The target is an HAD hydrolase family protein.

Target sequence: MRKLNIFFDVDNTLLMWDGSLRNHTRDVFQRILDQGHLIYIWSGVGIRRWEMEVNKLDHYVTDYFIKPLYDHRARLPKLGVTVEPDFVIDDHRSVVEVFGGYHIPDIATPDDEELLRVAEAIEARARGEPDGESPRLIPSDGQPPTVQG

Starting antibody Fv, numbered sequentially along each chain: VH: DVQLQESGPSLVKPSQTLSLTCSVTGDFRLVYRLSWIRKFPGNRLEYMGYVLSKDGALYNPSLKSRISITRDTSKNQYYLDLNSVTTEDTATYYCANLQKDYWGQGTLVTVSA VL: DIVLTQSPATLSVTPGNSVSLSCRASQSVLELLHWYQQKSHESPRLLIKAADFRMSGIPSRFSGSGSGTDFTLSINSVETEDFGMYFCQQSYDSPVTFGGGTKLEIK

Co-folded model of the target and the binder:
Amino acid sequence: MRKLNIFFDVDNTLLMWDGSLRNHTRDVFQRILDQGHLIYIWSGVGIRRWEMEVNKLDHYVTDYFIKPLYDHRARLPKLGVTVEPDFVIDDHRSVVEVFGGYHIPDIATPDDEELLRVAEAIEARARGEPDGESPRLIPSDGQPPTVQG
Amino acid sequence: DVQLQESGPSLVKPSQTLSLTCSVTGDFRLVYRLSWIRKFPGNRLEYMGYVLSKDGALYNPSLKSRISITRDTSKNQYYLDLNSVTTEDTATYYCANLQKDYWGQGTLVTVSA
Amino acid sequence: DIVLTQSPATLSVTPGNSVSLSCRASQSVLELLHWYQQKSHESPRLLIKAADFRMSGIPSRFSGSGSGTDFTLSINSVETEDFGMYFCQQSYDSPVTFGGGTKLEIK
Repeated sequence: MRKLNIFFDVDNTLLMWDGSLRNHTRDVFQRILDQGHLIYIWSGVGIRRWEMEVNKLDHYVTDYFIKPLYDHRARLPKLGVTVEPDFVIDDHRSVVEVFGGYHIPDIATPDDEELLRVAEAIEARARGEPDGESPRLIPSDGQPPTVQG
Repeated sequence: DVQLQESGPSLVKPSQTLSLTCSVTGDFRLVYRLSWIRKFPGNRLEYMGYVLSKDGALYNPSLKSRISITRDTSKNQYYLDLNSVTTEDTATYYCANLQKDYWGQGTLVTVSA
Repeated sequence: DIVLTQSPATLSVTPGNSVSLSCRASQSVLELLHWYQQKSHESPRLLIKAADFRMSGIPSRFSGSGSGTDFTLSINSVETEDFGMYFCQQSYDSPVTFGGGTKLEIK
């Protein structure tokens, strides 16, 4: 099973429009770490450490970055992103199409279970399984990694 | 399609609590990360904090022991409470969403005996 | 806290001339530096987002540049409506901070 760098957006991904935490966030973060993956938080808004601390999620997070809003791969070095994203969860499709991952809905119902599907998708990707047919599960653009160690 | 309006007293005595309301008209979801900012005499701006959710708010460390920012989504209102004020808290107070560039008109609060 | 230092504090200019306003950050804020204009008796207005992105409705004579610690707001051919206060603001890390401002006034 391959160790993955998992990148979560914040607004409308983990924190909904009313500031509430999307269902299953804590359990899914724990599940991701139990599988040996690393969790990174990024946002175009700024470093979101405070929001993770208030929600008691900071202990799961390896590092925080500024998310590129355009020229996604080319801008990683300029934004200080020192780790290549292996799987991106975001309500904005464009960044997911570049790096691969899960295009999560920007609205959550009270019984939302999207993050459970994200966890399943990460596990399958780590095993090297082909992606399912979900329109939300998106392969990477196939370009070489930008970040060089 | 969003308007912000600060309201509250224009004069507060030292040691009292300064309490302000920001009323939102239009789509409340456009301003869910509503912040309070104040401008002192001499044009210095200070970010005070914002409410994150019912589970907490984020405050400027310089104010952390004295400040409370809350909201009531049923009334489309945000609240600022600043305890134990001094004359140094005299400022124009704004509610704003910095990402969307929505600002109230500001309300001057004078702290004086 | 990230300190933003603006210079000059006051800039006197004849309309039609061009000016540059400086903002220096105490540590890198990458490109997360924003520029506001505030005229007398008005609320601040965002001119430039993320160092160089001009907001909708802002005249093309305004432009921003820089990254890391050094940022510039340029106004080509200043008009009389441009006089007022200009503030930089960083959103890279908490707390959000503002610069001390530059007053742009008629020479």

All structures and effects on binding are computational predictions, not measurements.

## Trial 1

Heavy-chain Y32 (CDR-H1) hydrogen-bonds to target D11 and rests against W17, D18 and G19; light-chain L30 (CDR-L1) touches target I66 and L79. What follows from Y to N at heavy-chain position 32 plus L to V at light-chain position 30?

Prediction: Computed affinity increases, making this the best design so far. N32 only grazes target W17, and V30 keeps target L79. These reduced contacts do not explain the gain, and neither edit can be credited alone.

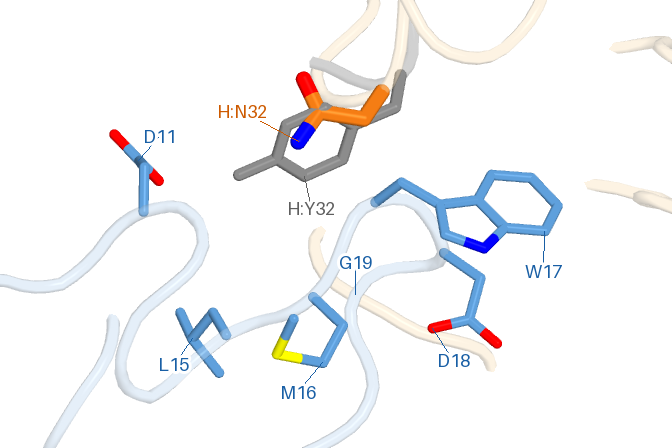
Y to N at heavy-chain position 32 (old side chain gray, new orange), with target residues including D11 and W17 in blue. Throughout, dashed lines are the polar contacts of just the one model drawn; the text follows the consensus of the predictions, so the two can differ.

## Trial 2

Light-chain S91 (CDR-L3) now lightly touches target V45 and G46. How does S to I at position 91 fare?

Prediction: The edit is computed to be strongly unfavorable and is dropped. I91 does contact target V45, but a bulky, branched side chain probably crowds this loop.

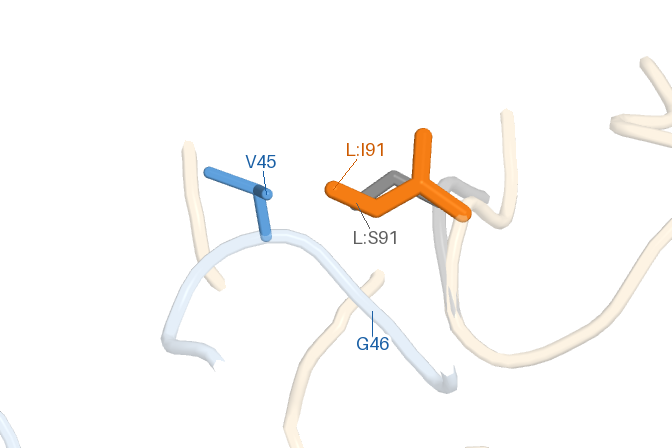
S to I at light-chain position 91, beside target V45 and G46.

## Trial 3

Light-chain D93 (CDR-L3) grazes target I47. What does D to Y at position 93 do?

Prediction: Computed affinity is essentially unchanged, so D93 stays. Y93 finds no lasting target contact, suggesting a peripheral position. Light-chain K49 and F53 reach target L69 and Y70, respectively, without net benefit.

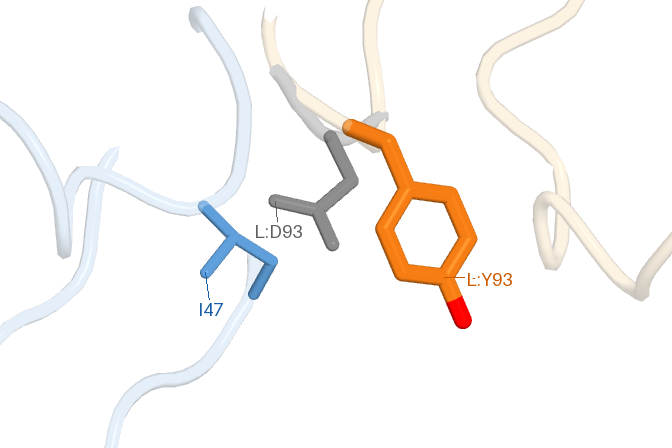
D to Y at light-chain position 93, near target I47.

## Trial 4

Heavy-chain L52 (CDR-H2) touches target E51. Light-chain Y92 (CDR-L3) lies against target I47 and I66, sharing a backbone-to-backbone hydrogen bond with I47. What about L to R at heavy-chain position 52 with Y to H at light-chain position 92?

Prediction: Expected affinity decreases sharply, and both edits are discarded. The complex cannot be modelled reliably, so contacts offer no explanation, and either edit could be responsible.

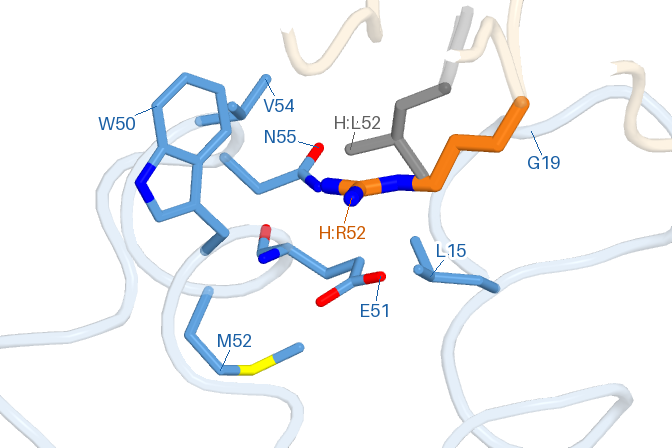
L to R at heavy-chain position 52, overlaid on the earlier pose near target W50, E51 and V54.

## Trial 5

Heavy-chain S53 (CDR-H2) sits against target G19. What is the effect of S to Y at position 53?

Prediction: This is computed to be highly unfavorable, so S53 stays. Y53 contacts target W17 and D18 instead. The ring may be too large for the space beside G19.

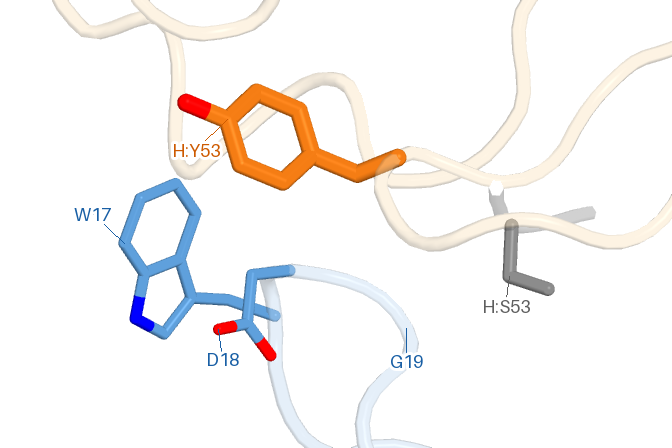
S to Y at heavy-chain position 53 near target W17, D18 and G19, with the old binder overlaid on the new pose.

## Trial 6

Heavy-chain R33 (CDR-H1) lies near the likewise positive target R48, and light-chain V30 touches target L79. How do R to K at heavy-chain position 33 and V to F at light-chain position 30 fare together?

Prediction: Modelled affinity decreases, and neither is kept. K33 leaves the like charges close, while F30 reaches target L79 and G80. Lysine may fit less well, or the ring may be too bulky.

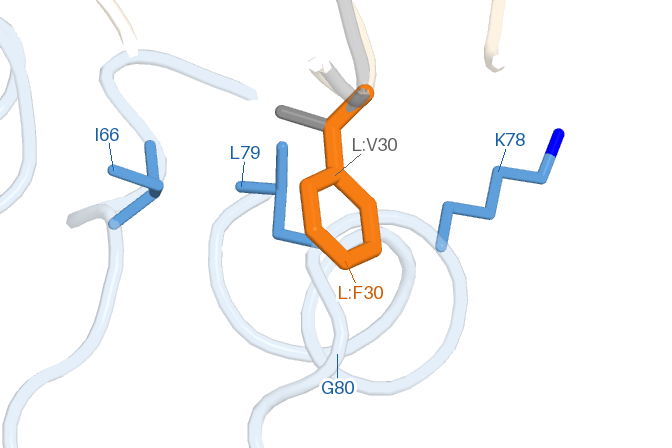
V to F at light-chain position 30, near target I66, L79 and G80.

## Trial 7

Heavy-chain F28 (CDR-H1) rests on target W17, and light-chain S91 brushes target V45 and G46. What comes of F to S at heavy-chain position 28 with S to G at light-chain position 91?

Prediction: The pair is computed to be roughly neutral and is not adopted. S28 only skims target W17, while G91 keeps serine's faint contacts. New light-chain contacts with target I66, Y70 and L79 may offset heavy-chain losses at target D18 and E51.

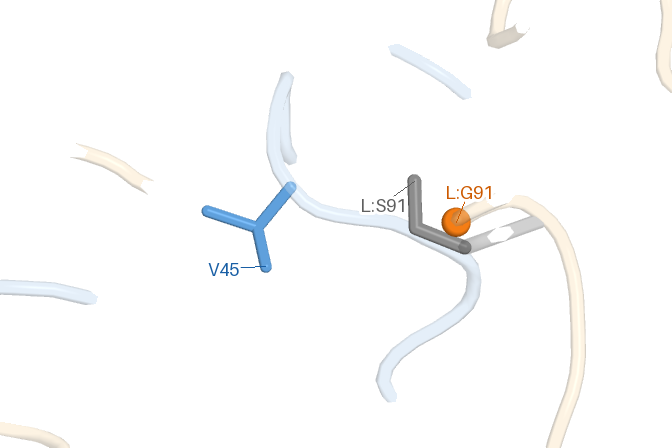
S to G at light-chain position 91, beside target V45.

## Trial 8

In heavy-chain CDR-H2, D55 has no stable target contact and L58 leans on target W50. What happens with D to S at position 55 and L to K at position 58?

Prediction: Together they are computed to be unfavorable and are set aside. S55 grazes target V54, K58 still meets W50, and light-chain D52 gains a hydrogen bond to target Y70. Charged lysine may suit the tryptophan surface less than leucine does, though its effect is not isolated.

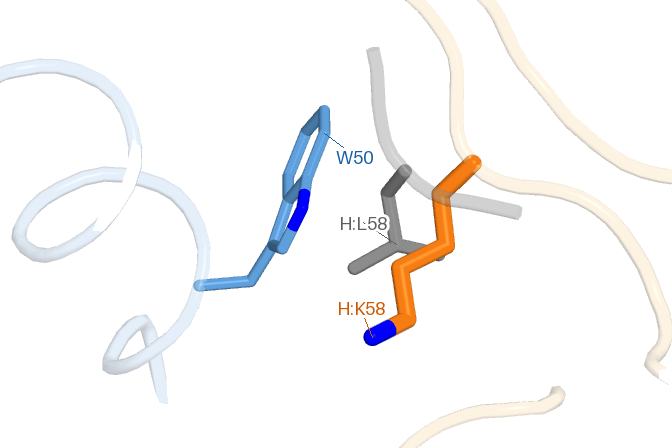
L to K at heavy-chain position 58, beside target W50.

## Trial 9

Light-chain E31 (CDR-L1) forms a salt bridge with target R75, while light-chain Y92 contacts target I47 and I66. What do E to D at position 31 and Y to F at position 92 do?

Prediction: Computed affinity decreases, so both are dropped. The new residues keep these contacts, but heavy-chain framework R71 loses its hydrogen bond to the target D18 backbone. That loss may contribute; the local contacts reveal no cause.

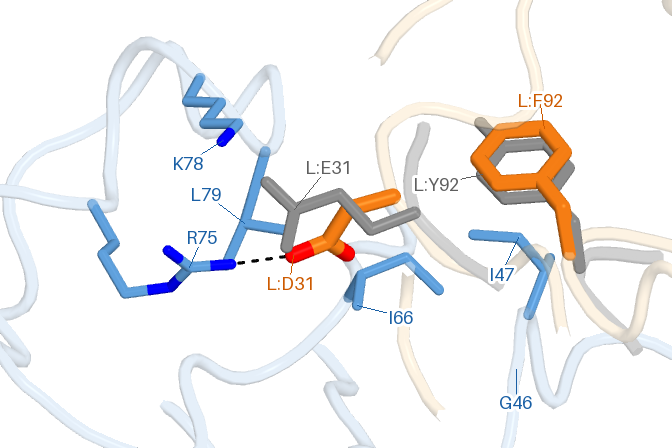
E to D at light-chain position 31 and Y to F at position 92, with target I47, I66 and R75.

## Trial 10

Heavy-chain L58 touches target W50. How does L to F at position 58 compare?

Prediction: Leucine stays, since the edit is computed to be unfavorable. F58 still contacts target W50, but the bond from heavy-chain R71 to target D18 disappears. Hydrophobicity alone seems insufficient here.

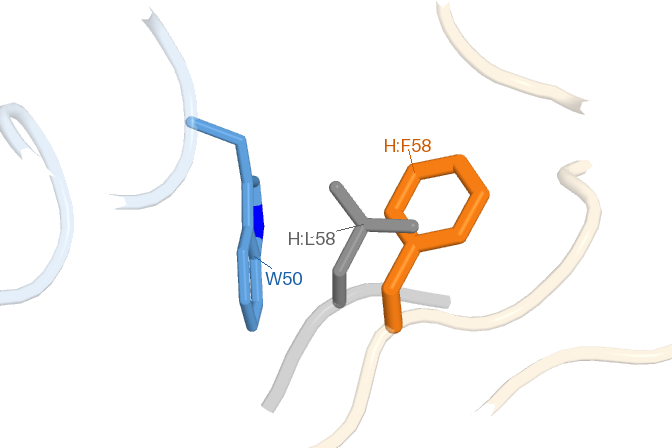
L to F at heavy-chain position 58, beside target W50.

## Trial 11

In heavy-chain CDR-H2, Y50 hydrogen-bonds to target E51, which heavy-chain L52 also touches. What results from Y to L at position 50 and L to P at position 52?

Prediction: Expected affinity decreases, and the pair is discarded. P52 still meets target E51, but L50 has no steady partner. Heavy-chain S53 leaves target G19, while other contacts form with target D18, G19 and Y70. Losing the tyrosine hydroxyl or constraining the loop with proline could be the cost.

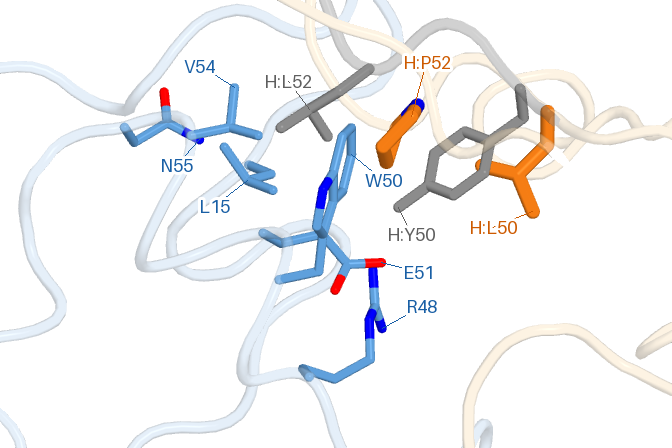
Y to L at heavy-chain position 50 and L to P at position 52, near target W50 and E51.

## Trial 12

Heavy-chain G56 (CDR-H2) just reaches target V54. What does G to H at position 56 do?

Prediction: The edit is computed to be favorable and joins the best design so far. H56 lies against target W50 and V54, and light-chain E31 gains contact with target L79. The ring probably covers hydrophobic surface that glycine leaves exposed.

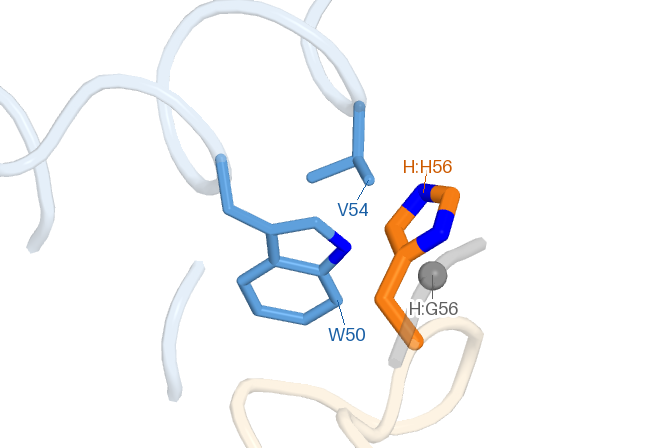
G to H at heavy-chain position 56, with target W50 and V54.

## Trial 13

With heavy-chain H56 in place, neighboring L58 still touches target W50. What about L to I at position 58?

Prediction: Modelled affinity decreases, so L58 remains. I58 keeps target W50 and light-chain S94 gains it, but heavy-chain Y50 and L52 lose it, and light-chain E31 leaves target L79. Branching nearer the backbone may disturb the fit around the tryptophan.

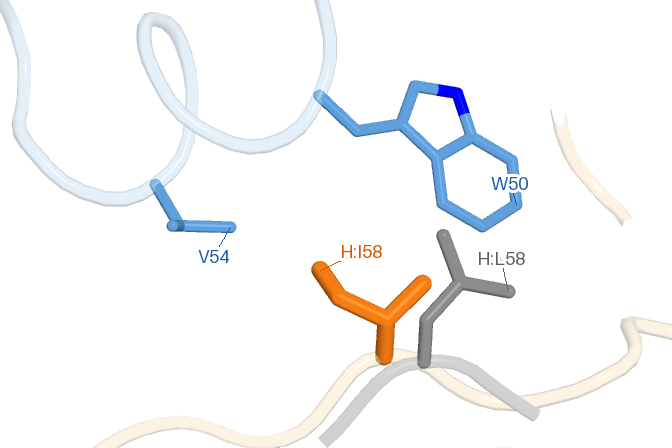
L to I at heavy-chain position 58, with target W50 and V54.

## Trial 14

Heavy-chain L58 meets target W50, and light-chain Y92 meets target I47 and I66. What if L to I at heavy-chain position 58 accompanies Y to R at light-chain position 92?

Prediction: The combination is computed to be unfavorable and is not kept. Both positions retain their contacts, while heavy-chain L52 loses target E51. Isoleucine alone already lowers predicted affinity, leaving arginine's effect uncertain.

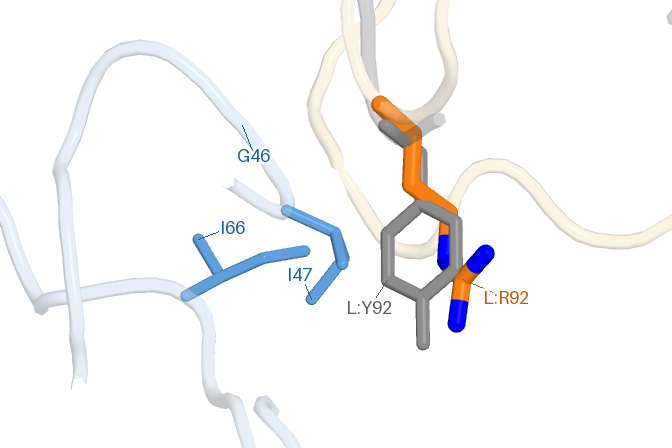
Y to R at light-chain position 92, near target G46, I47 and I66.

## Trial 15

Heavy-chain S53 rests on target G19, and light-chain D93 grazes target I47. How do S to N at heavy-chain position 53 and D to N at light-chain position 93 fare?

Prediction: Computed affinity increases, and both edits are kept. N53 adds a hydrogen bond to the target G19 backbone, while N93 still only grazes I47. Light-chain D52 gains a salt bridge with target R75 and light-chain F53 meets target L69 and Y70, though heavy-chain L52 loses target E51. The new hydrogen bond plausibly helps, but neither edit is tested alone.

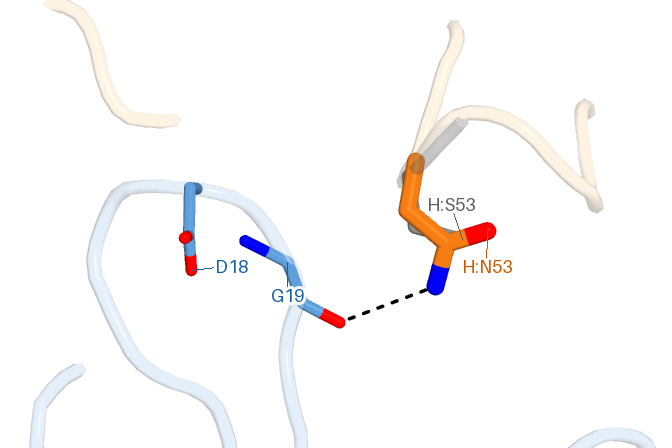
S to N at heavy-chain position 53, beside target D18 and G19.

## What the predictions favor

The overall best design comes from trial 15, with predicted affinity far above the start. It carries heavy-chain N32, N53 and H56 and light-chain V30 and N93.

Final sequence: VH: DVQLQESGPSLVKPSQTLSLTCSVTGDFRLVNRLSWIRKFPGNRLEYMGYVLNKDHALYNPSLKSRISITRDTSKNQYYLDLNSVTTEDTATYYCANLQKDYWGQGTLVTVSA VL: DIVLTQSPATLSVTPGNSVSLSCRASQSVVELLHWYQQKSHESPRLLIKAADFRMSGIPSRFSGSGSGTDFTLSINSVETEDFGMYFCQQSYNSPVTFGGGTKLEIK

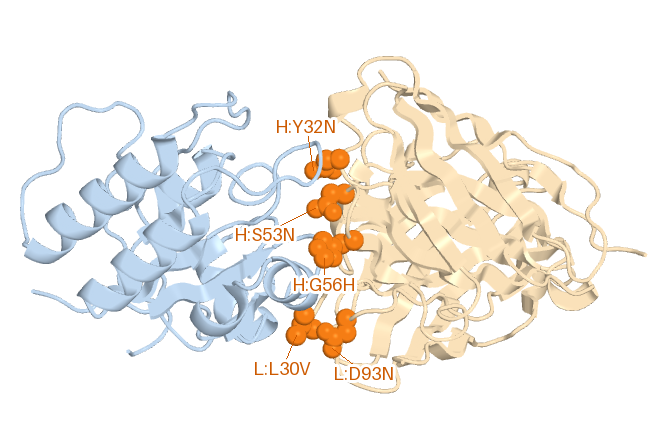
The final complex, with the target pale blue, the binder pale orange and the changed side chains as orange spheres.

Around target W50, the predictions favor close packing by heavy-chain Y50, L52, H56 and L58, with Y50 also hydrogen-bonding to target E51. Heavy-chain F28, R29 and N32 cover target W17, and a modest polar side chain at heavy-chain position 53 suits the target G19 backbone.

Hydrophobic light-chain V30, L32 and Y92 cover the patch formed by target I47, I66 and L79. Acidic light-chain E31 and D52 pair with target R75, and small light-chain S91 hydrogen-bonds to the target V45 backbone.

The predictions argue against bulk at light-chain position 91 or heavy-chain position 53, and against replacing heavy-chain L58, even with isoleucine or phenylalanine. Keeping heavy-chain R33, Y50 and L52 and light-chain E31 and Y92 also looks prudent, although that evidence comes only from paired edits.